# Substitutions in a minibinder against a DUF7282 domain-containing protein

The starting design was a helical minibinder of 70 residues, with helices 1 and 3 resting against its target, a DUF7282 domain-containing protein. All structures and binding effects described here were computed rather than measured.

Target sequence: MKKHLMTSAFLAATLASGSALAMDNMKVGVWGDNQSVADGTVTAKKVVAEENGWLVVHRTDESGKPGPVVAHAPLRKGKNSDVAAILTEDVKSGDMLMLMLHSEDGGMKTGIFEYTLGAKEDGPIKKDGKLVMKTITAK

Starting binder: SKERLEKKLDQLEKLAKKTIKEDYGIEVNVSLEELFEIIEKLIEKYPDKSFVLKALYYQMEELKKQIKNA

Computed backbone of the complex, before any changes:
Amino acid sequence: MKKHLMTSAFLAATLASGSALAMDNMKVGVWGDNQSVADGTVTAKKVVAEENGWLVVHRTDESGKPGPVVAHAPLRKGKNSDVAAILTEDVKSGDMLMLMLHSEDGGMKTGIFEYTLGAKEDGPIKKDGKLVMKTITAK
Amino acid sequence: SKERLEKKLDQLEKLAKKTIKEDYGIEVNVSLEELFEIIEKLIEKYPDKSFVLKALYYQMEELKKQIKNA
Repeated sequence: MKKHLMTSAFLAATLASGSALAMDNMKVGVWGDNQSVADGTVTAKKVVAEENGWLVVHRTDESGKPGPVVAHAPLRKGKNSDVAAILTEDVKSGDMLMLMLHSEDGGMKTGIFEYTLGAKEDGPIKKDGKLVMKTITAK
Repeated sequence: SKERLEKKLDQLEKLAKKTIKEDYGIEVNVSLEELFEIIEKLIEKYPDKSFVLKALYYQMEELKKQIKNA
């Protein structure tokens, strides 16, 4: 295996750039931009999950504490692109939202999101003691 | 609010079709009722890779119930 990579490694200036992009795509994280939510959806540009799980959209504010859940979307293990979550309530321009990675706890039924604020099922994922999330402002 | 729920269901329909293409390599252009049937068959045939599709199915089913009751 290393010998095959060593062959590719002497091409590594070019292939290493491609390999670095592939490794970056596998880093756990949530990416998203400020966006209009007038169509009733919130989209994360990319989410990388270590296991099947959920993108969960919380209300938040300047305190940076997660508030109530207003949307969720399923995630497959690995890279997820353009993950759209359907809002359960109106979100106004200027409202702050957290796009957050949550686990799939197989509580009652796989494929049903079971998190409410403070619940144990399908709770937030932490990496290095920090929530895996991105805060955005609705346009 | 029935119109808002119908818009959400349309968005989930698009997401389900996108997921079917990405996860199963199948491009579907069918009615909503036919889409439910296709999703059920894919979940049954490929249970190991159906987490996302199953989750979307349940959301669509719940919205359909809410629209009926709206």

On binder helix 1, Lys8, Gln11 and Leu12 gathered around target Ile86, and Lys8 hydrogen-bonded to the backbone of target Leu87. Binder Arg4 and Asp23 formed salt bridges with target Asp90 and Arg76, respectively.

On binder helix 3, Phe51 lay among target Asn52, Gly53, Trp54, Pro74, Leu75, Glu104, Thr110 and Gly111, where strands meet loops. Binder Val52, Ala55 and Leu56 all touched target Pro74, while binder Tyr58 rested on target Gly111 and Ile112.

Each mutant was made from, and compared with, the best design so far, called the reference.

## Leu15Arg/Phe51Leu

Carrying Leu15Arg/Phe51Leu, the binder was predicted to bind far more weakly than the starting design, which remained the reference. No reliable pose emerged. Leucine may have underfilled the space occupied by the Phe51 ring, but arginine also brought a charge near target Ala84.

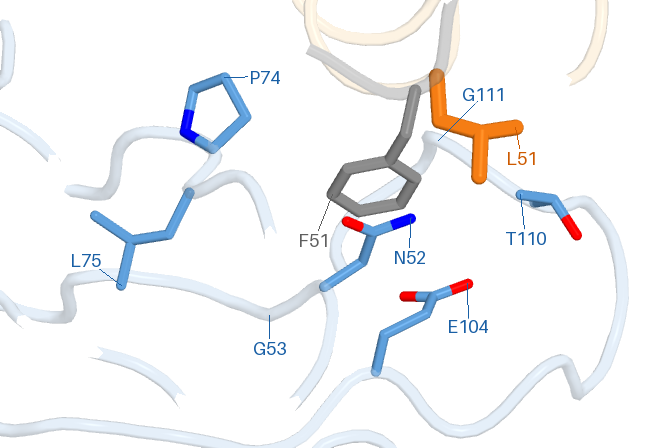
Phe51Leu overlaid on the reference pose near target Pro74, Leu75 and Thr110, with the old side chain gray, the new one orange and target residues blue. Here and below, any dashes link polar atoms that lie close in one sampled model; only those that persist from model to model count as bonds in the text.

## Val52Ile/Lys54Tyr/Ala55Trp

Predicted binding after Val52Ile/Lys54Tyr/Ala55Trp was greatly reduced, and the binder could not be placed with confidence. Its Ala55 had fitted against target Trp54, Pro74 and Gly111. Tryptophan plausibly crowded that spot, although the other substitutions may have contributed.

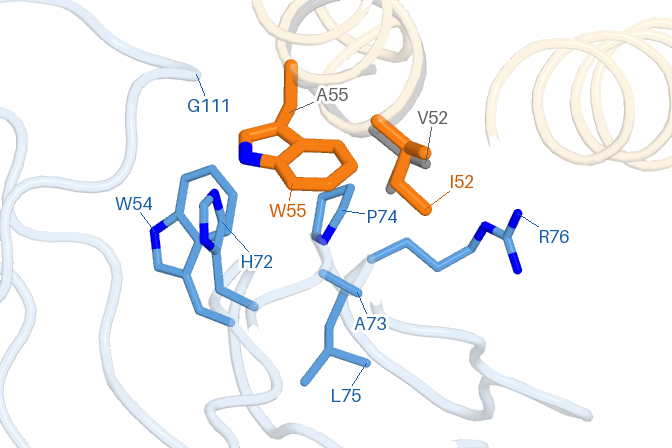
Ala55Trp and Val52Ile overlaid on the reference pose near target Trp54, Pro74 and Arg76.

## Arg4Lys/Lys54Leu

Arg4Lys/Lys54Leu strengthened modelled binding, and this mutant became the reference. Binder position 4 lost its salt bridge to target Asp90, while binder Leu54 settled against target Thr110, which the lysine had only grazed. Leucine can cover a threonine's methyl group, and this may have outweighed the lost charge pair, though neither substitution was tried alone.

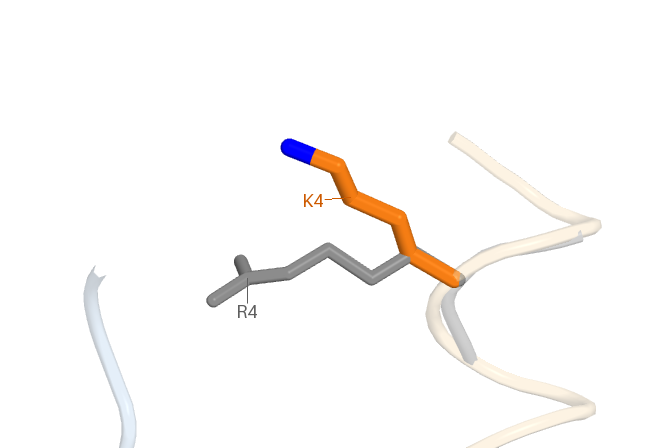
Arg4Lys, with the old binder overlaid on the new pose and no target residue close enough to draw.

## Gln11Leu/Leu56Tyr

The predicted grip of the Gln11Leu/Leu56Tyr mutant tightened, and both substitutions were carried forward. Binder position 11 gave up a hydrogen bond to the backbone of target Asp39, kept touching target Ile86 and added target Thr41. Those strand residues offer nonpolar surface that probably suits leucine. Binder Tyr56 lay on target Pro74 as leucine had, leaving its share of the gain unclear.

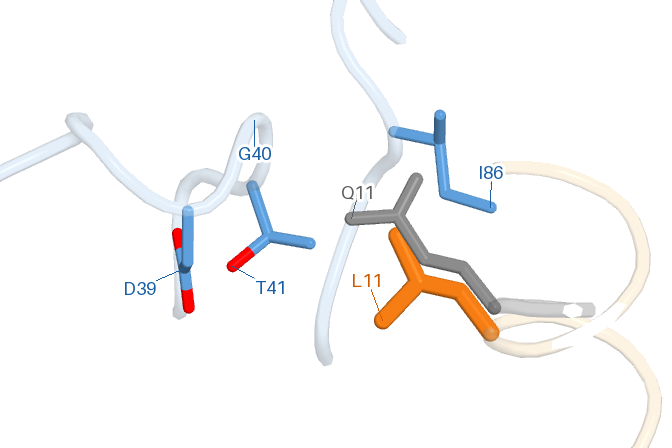
Gln11Leu beside target Asp39, Gly40, Thr41 and Ile86.

## Leu54Val/Tyr58Pro

For Leu54Val/Tyr58Pro, binding was predicted to fall steeply. Binder Tyr58 had covered target Lys109, Gly111 and Ile112, whereas proline made no lasting contact. Binder position 54 switched from target Thr110 to Gly111. Proline lacks both a broad aromatic face and the backbone hydrogen-bond donor a helix uses, so it may have cost packing and stability together.

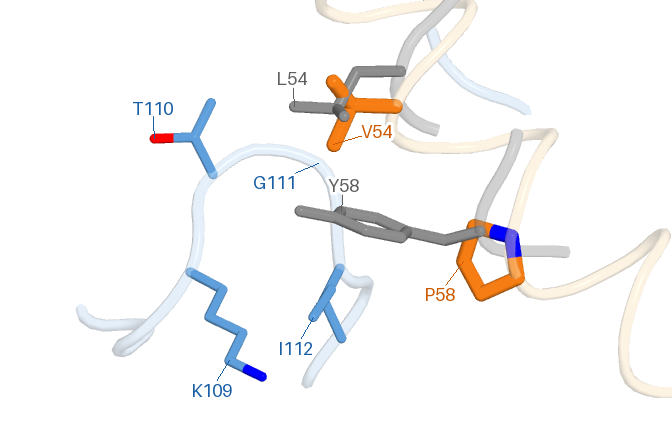
Tyr58Pro and Leu54Val beside the target loop from Lys109 to Ile112.

## Lys18Ala/Val52Asp

With Lys18Ala/Val52Asp, the computed interaction was weaker than that of the reference. Target Arg76 gained a salt bridge to binder Asp52 and a hydrogen bond to the backbone of binder Lys49, but position 52 no longer touched target Leu75. Binder position 18 traded its hydrogen bond to the backbone of target Ser81 for contact with target Lys2 and Leu5. The new polar bonds may not have repaid the cost of stripping water from a carboxylate beside target Pro74.

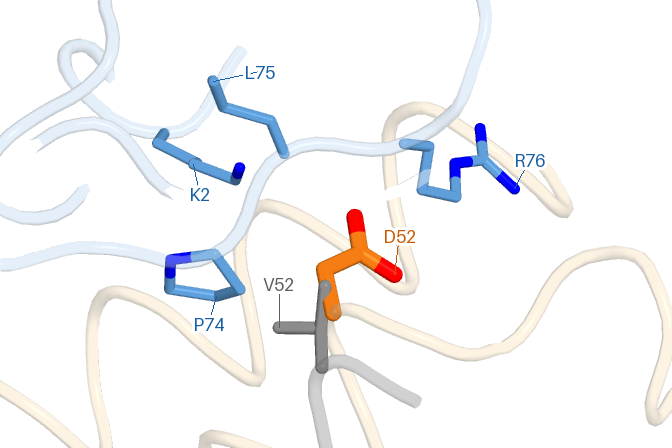
Val52Asp with target Lys2, Pro74, Leu75 and Arg76.

## Asp23Tyr/Phe51Ser/Tyr58Trp

After Asp23Tyr/Phe51Ser/Tyr58Trp, predicted binding dropped sharply, with no trustworthy pose. Tyrosine could not reproduce the salt bridge from binder Asp23 to target Arg76, and small, polar serine probably left much of the Phe51 site empty. The effect of the larger ring at position 58 could not be separated out.

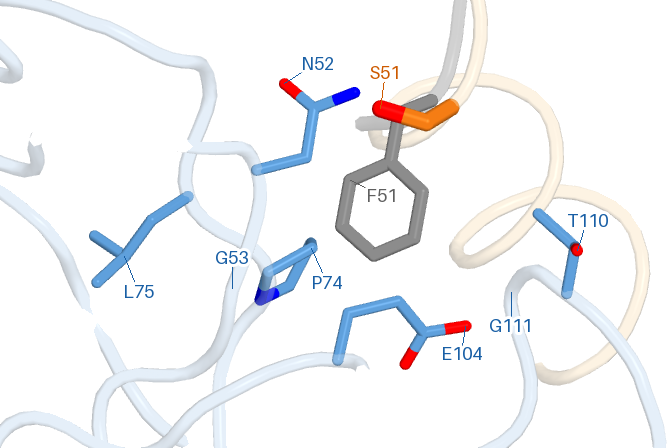
Phe51Ser overlaid on the reference pose near target Asn52, Pro74 and Glu104.

## Leu12Lys/Phe51Leu

Leu12Lys/Phe51Leu greatly weakened modelled binding and left the binder's placement uncertain. Besides removing the ring at position 51, it put a charge where leucine had met the hydrophobic target Ile86. Either could have been costly.

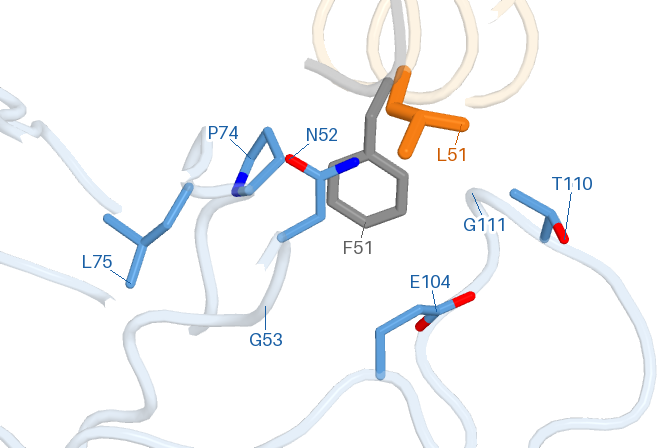
Phe51Leu overlaid on the reference pose near target Gly53, Leu75 and Gly111.

## Phe51Gly/Val52Ile/Tyr56Val

The computed grip of the Phe51Gly/Val52Ile/Tyr56Val mutant loosened drastically, and no dependable pose was found. All the replaced residues had touched target Pro74. Glycine offers no side chain for packing and tends to destabilize helices, making it a likely contributor.

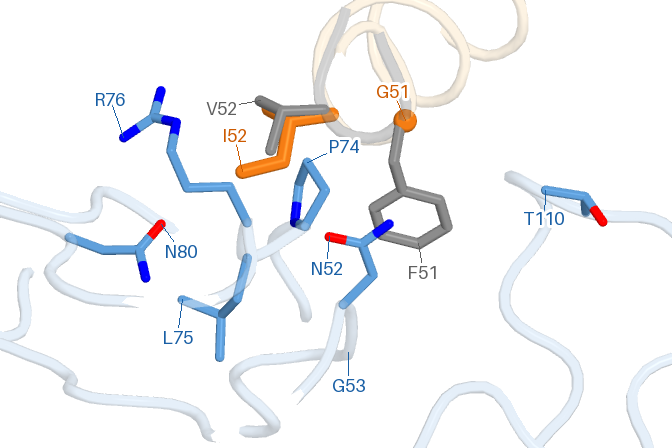
Phe51Gly and Val52Ile overlaid on the reference pose near target Pro74, Leu75 and Arg76.

## Leu11Gln/Gln59Val

For Leu11Gln/Gln59Val, the model expected a large fall in binding. Binder Gln11 recovered its hydrogen bond to the backbone of target Asp39, but packing against target Thr41 and Ile86 disappeared and the pose shifted. Binder position 59 lost its faint contact with target His72 and Pro74. This again suggested that nonpolar packing at position 11 was worth more than the hydrogen bond.

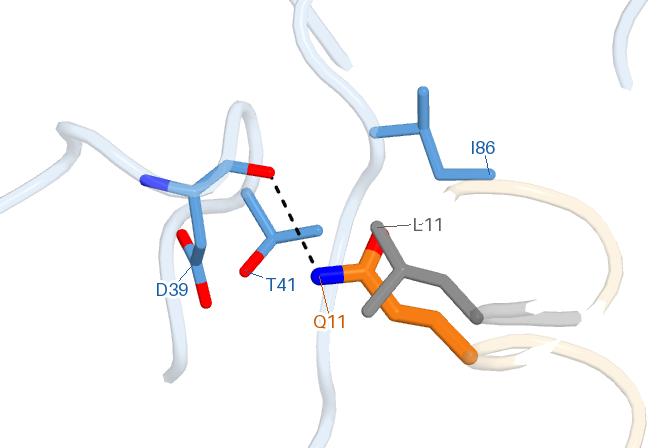
Leu11Gln beside target Asp39, Thr41 and Ile86.

## Leu12Ala/Leu53Ala/Gln59Tyr

Carrying Leu12Ala/Leu53Ala/Gln59Tyr, the binder formed a stronger predicted interaction and became the reference. The substituted residues' own contacts did not explain this: Ala12 and Tyr59 only brushed target Ile86, and position 53 stayed out of contact. Elsewhere, binder Leu15 gained packing against target Ala84, and binder Lys18 gained a hydrogen bond to the backbone of target Asp82. Helix 1 may have seated itself better.

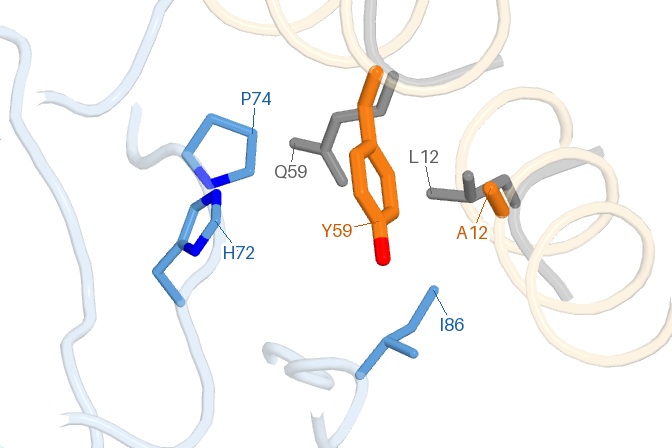
Gln59Tyr and Leu12Ala with target His72, Pro74 and Ile86.

## Leu11Glu/Ala55His

Predicted binding after Leu11Glu/Ala55His was reduced. Both positions kept their packing partners, and new contacts included a hydrogen bond from binder His55 to the backbone of target Gly111 and a salt bridge from binder Glu22 to target Arg76. However, binder Lys18 lost its bond to target Asp82, and binder Tyr58 left target Gly111. Those losses, or the charge beside target Ile86, may have outweighed the gains.

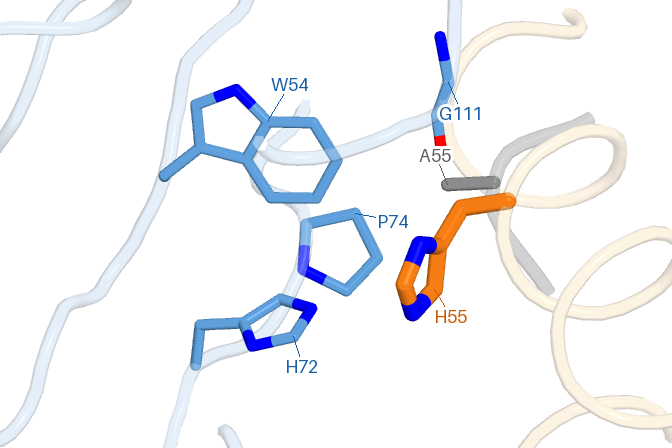
Ala55His among target Trp54, His72, Pro74 and Gly111.

## Phe51Met/Tyr56Ile

Phe51Met/Tyr56Ile severely weakened computed binding. Methionine reached target Trp54, Pro74, Glu104 and Thr110 but missed target Asn52, Gly53, Leu75 and Gly111, suggesting that a flexible chain could not fill the ring's space. Binder Ile56 scarcely reached target Pro74, and binder Tyr58 lost target Gly111. New contacts with target Arg76 and Ile86 did not compensate.

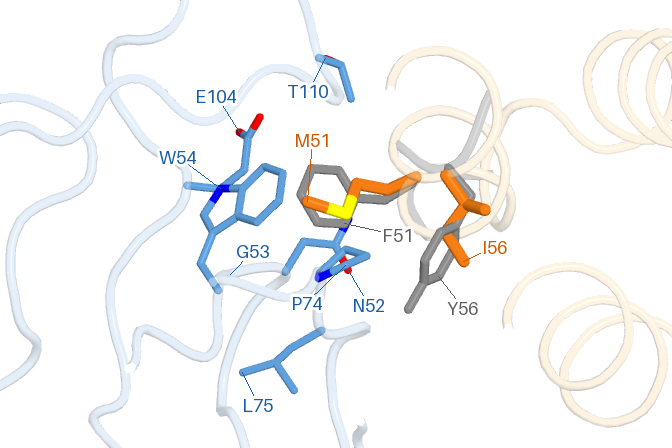
Phe51Met and Tyr56Ile near target Trp54, Pro74, Leu75 and Thr110.

## Leu11Phe/Leu15Ser/Glu22Gln

The modelled grip of the Leu11Phe/Leu15Ser/Glu22Gln mutant loosened greatly. Binder Phe11 added contact with target Ala84, but Ser15 lost leucine's packing against target Ala84 and Ile86, and binder Lys18 lost its bond to target Ser81. Position 22 remained marginal. Losing the nonpolar side chain at position 15 seemed the likeliest cause.

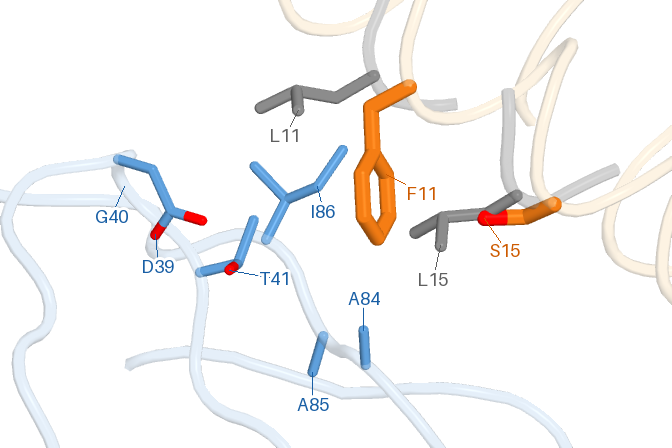
Leu11Phe and Leu15Ser beside target Thr41, Ala84 and Ile86.

## Leu11Lys/Val52Phe

For Leu11Lys/Val52Phe, binding was expected to fall sharply, and no convincing pose emerged. Lysine may have been a poor partner for target Thr41 and Ile86, while phenylalanine may have been too bulky for valine's place against target Pro74, Leu75 and Arg76.

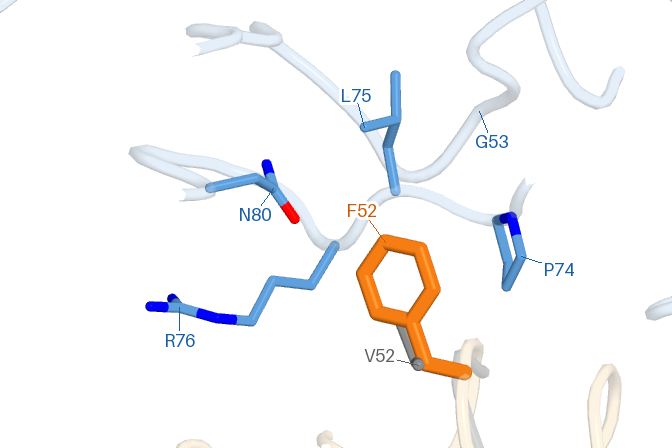
Val52Phe overlaid on the reference pose near target Pro74, Leu75, Arg76 and Asn80.

## Leu15Pro/Phe51Leu/Val52Leu

With Leu15Pro/Phe51Leu/Val52Leu, the predicted interaction was far weaker than that of the reference, and the pose was unreliable. Proline probably disturbed helix 1 where it met target Ala84 and Ile86, while the leucines reshaped the face of helix 3.

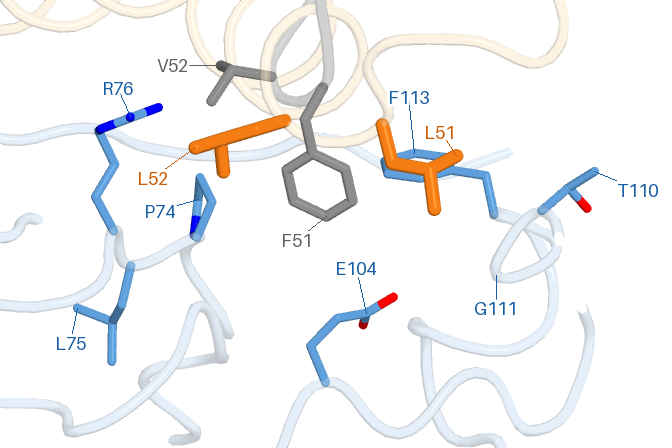
Phe51Leu and Val52Leu with target Pro74, Leu75, Arg76 and Thr110.

## The final design

The best design overall was the Leu12Ala/Leu53Ala/Gln59Tyr mutant, which also inherited Arg4Lys/Lys54Leu and Gln11Leu/Leu56Tyr. It was predicted to bind far better than the starting design, with a confidently modelled interface.

Final binder: SKEKLEKKLDLAEKLAKKTIKEDYGIEVNVSLEELFEIIEKLIEKYPDKSFVALAYYYYMEELKKQIKNA

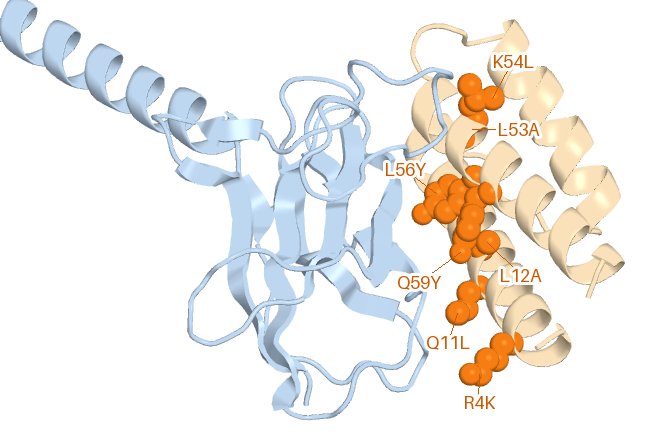
The final complex, with the target pale blue, the binder pale orange and side chains that differ from the start as orange spheres.

## What this target wants from a binder

Because substitutions always came in groups, preferences at single positions are inferences. On binder helix 3, the predictions favor a broad aromatic Phe51 between the target's strands and loops, with compact Val52 and small Ala55 against target Pro74. Every mutant that replaced Phe51 fared far worse. Binder Leu54 and Tyr58 suit the target loop from Lys109 to Ile112, and binder Tyr56 also covers target Pro74.

On binder helix 1, they favor leucines at 11 and 15 over target Thr41, Ala84 and Ile86. Polar contacts lie beyond this patch, from binder Lys18 to the backbone of target Ser81 and Asp82, and from binder Asp23 to target Arg76.

The predictions argue against charges at binder positions 11, 12, 15 and 52, extra bulk at 52 or 55, and proline in either contacting helix. They also discourage trading nonpolar packing for an added hydrogen bond or salt bridge.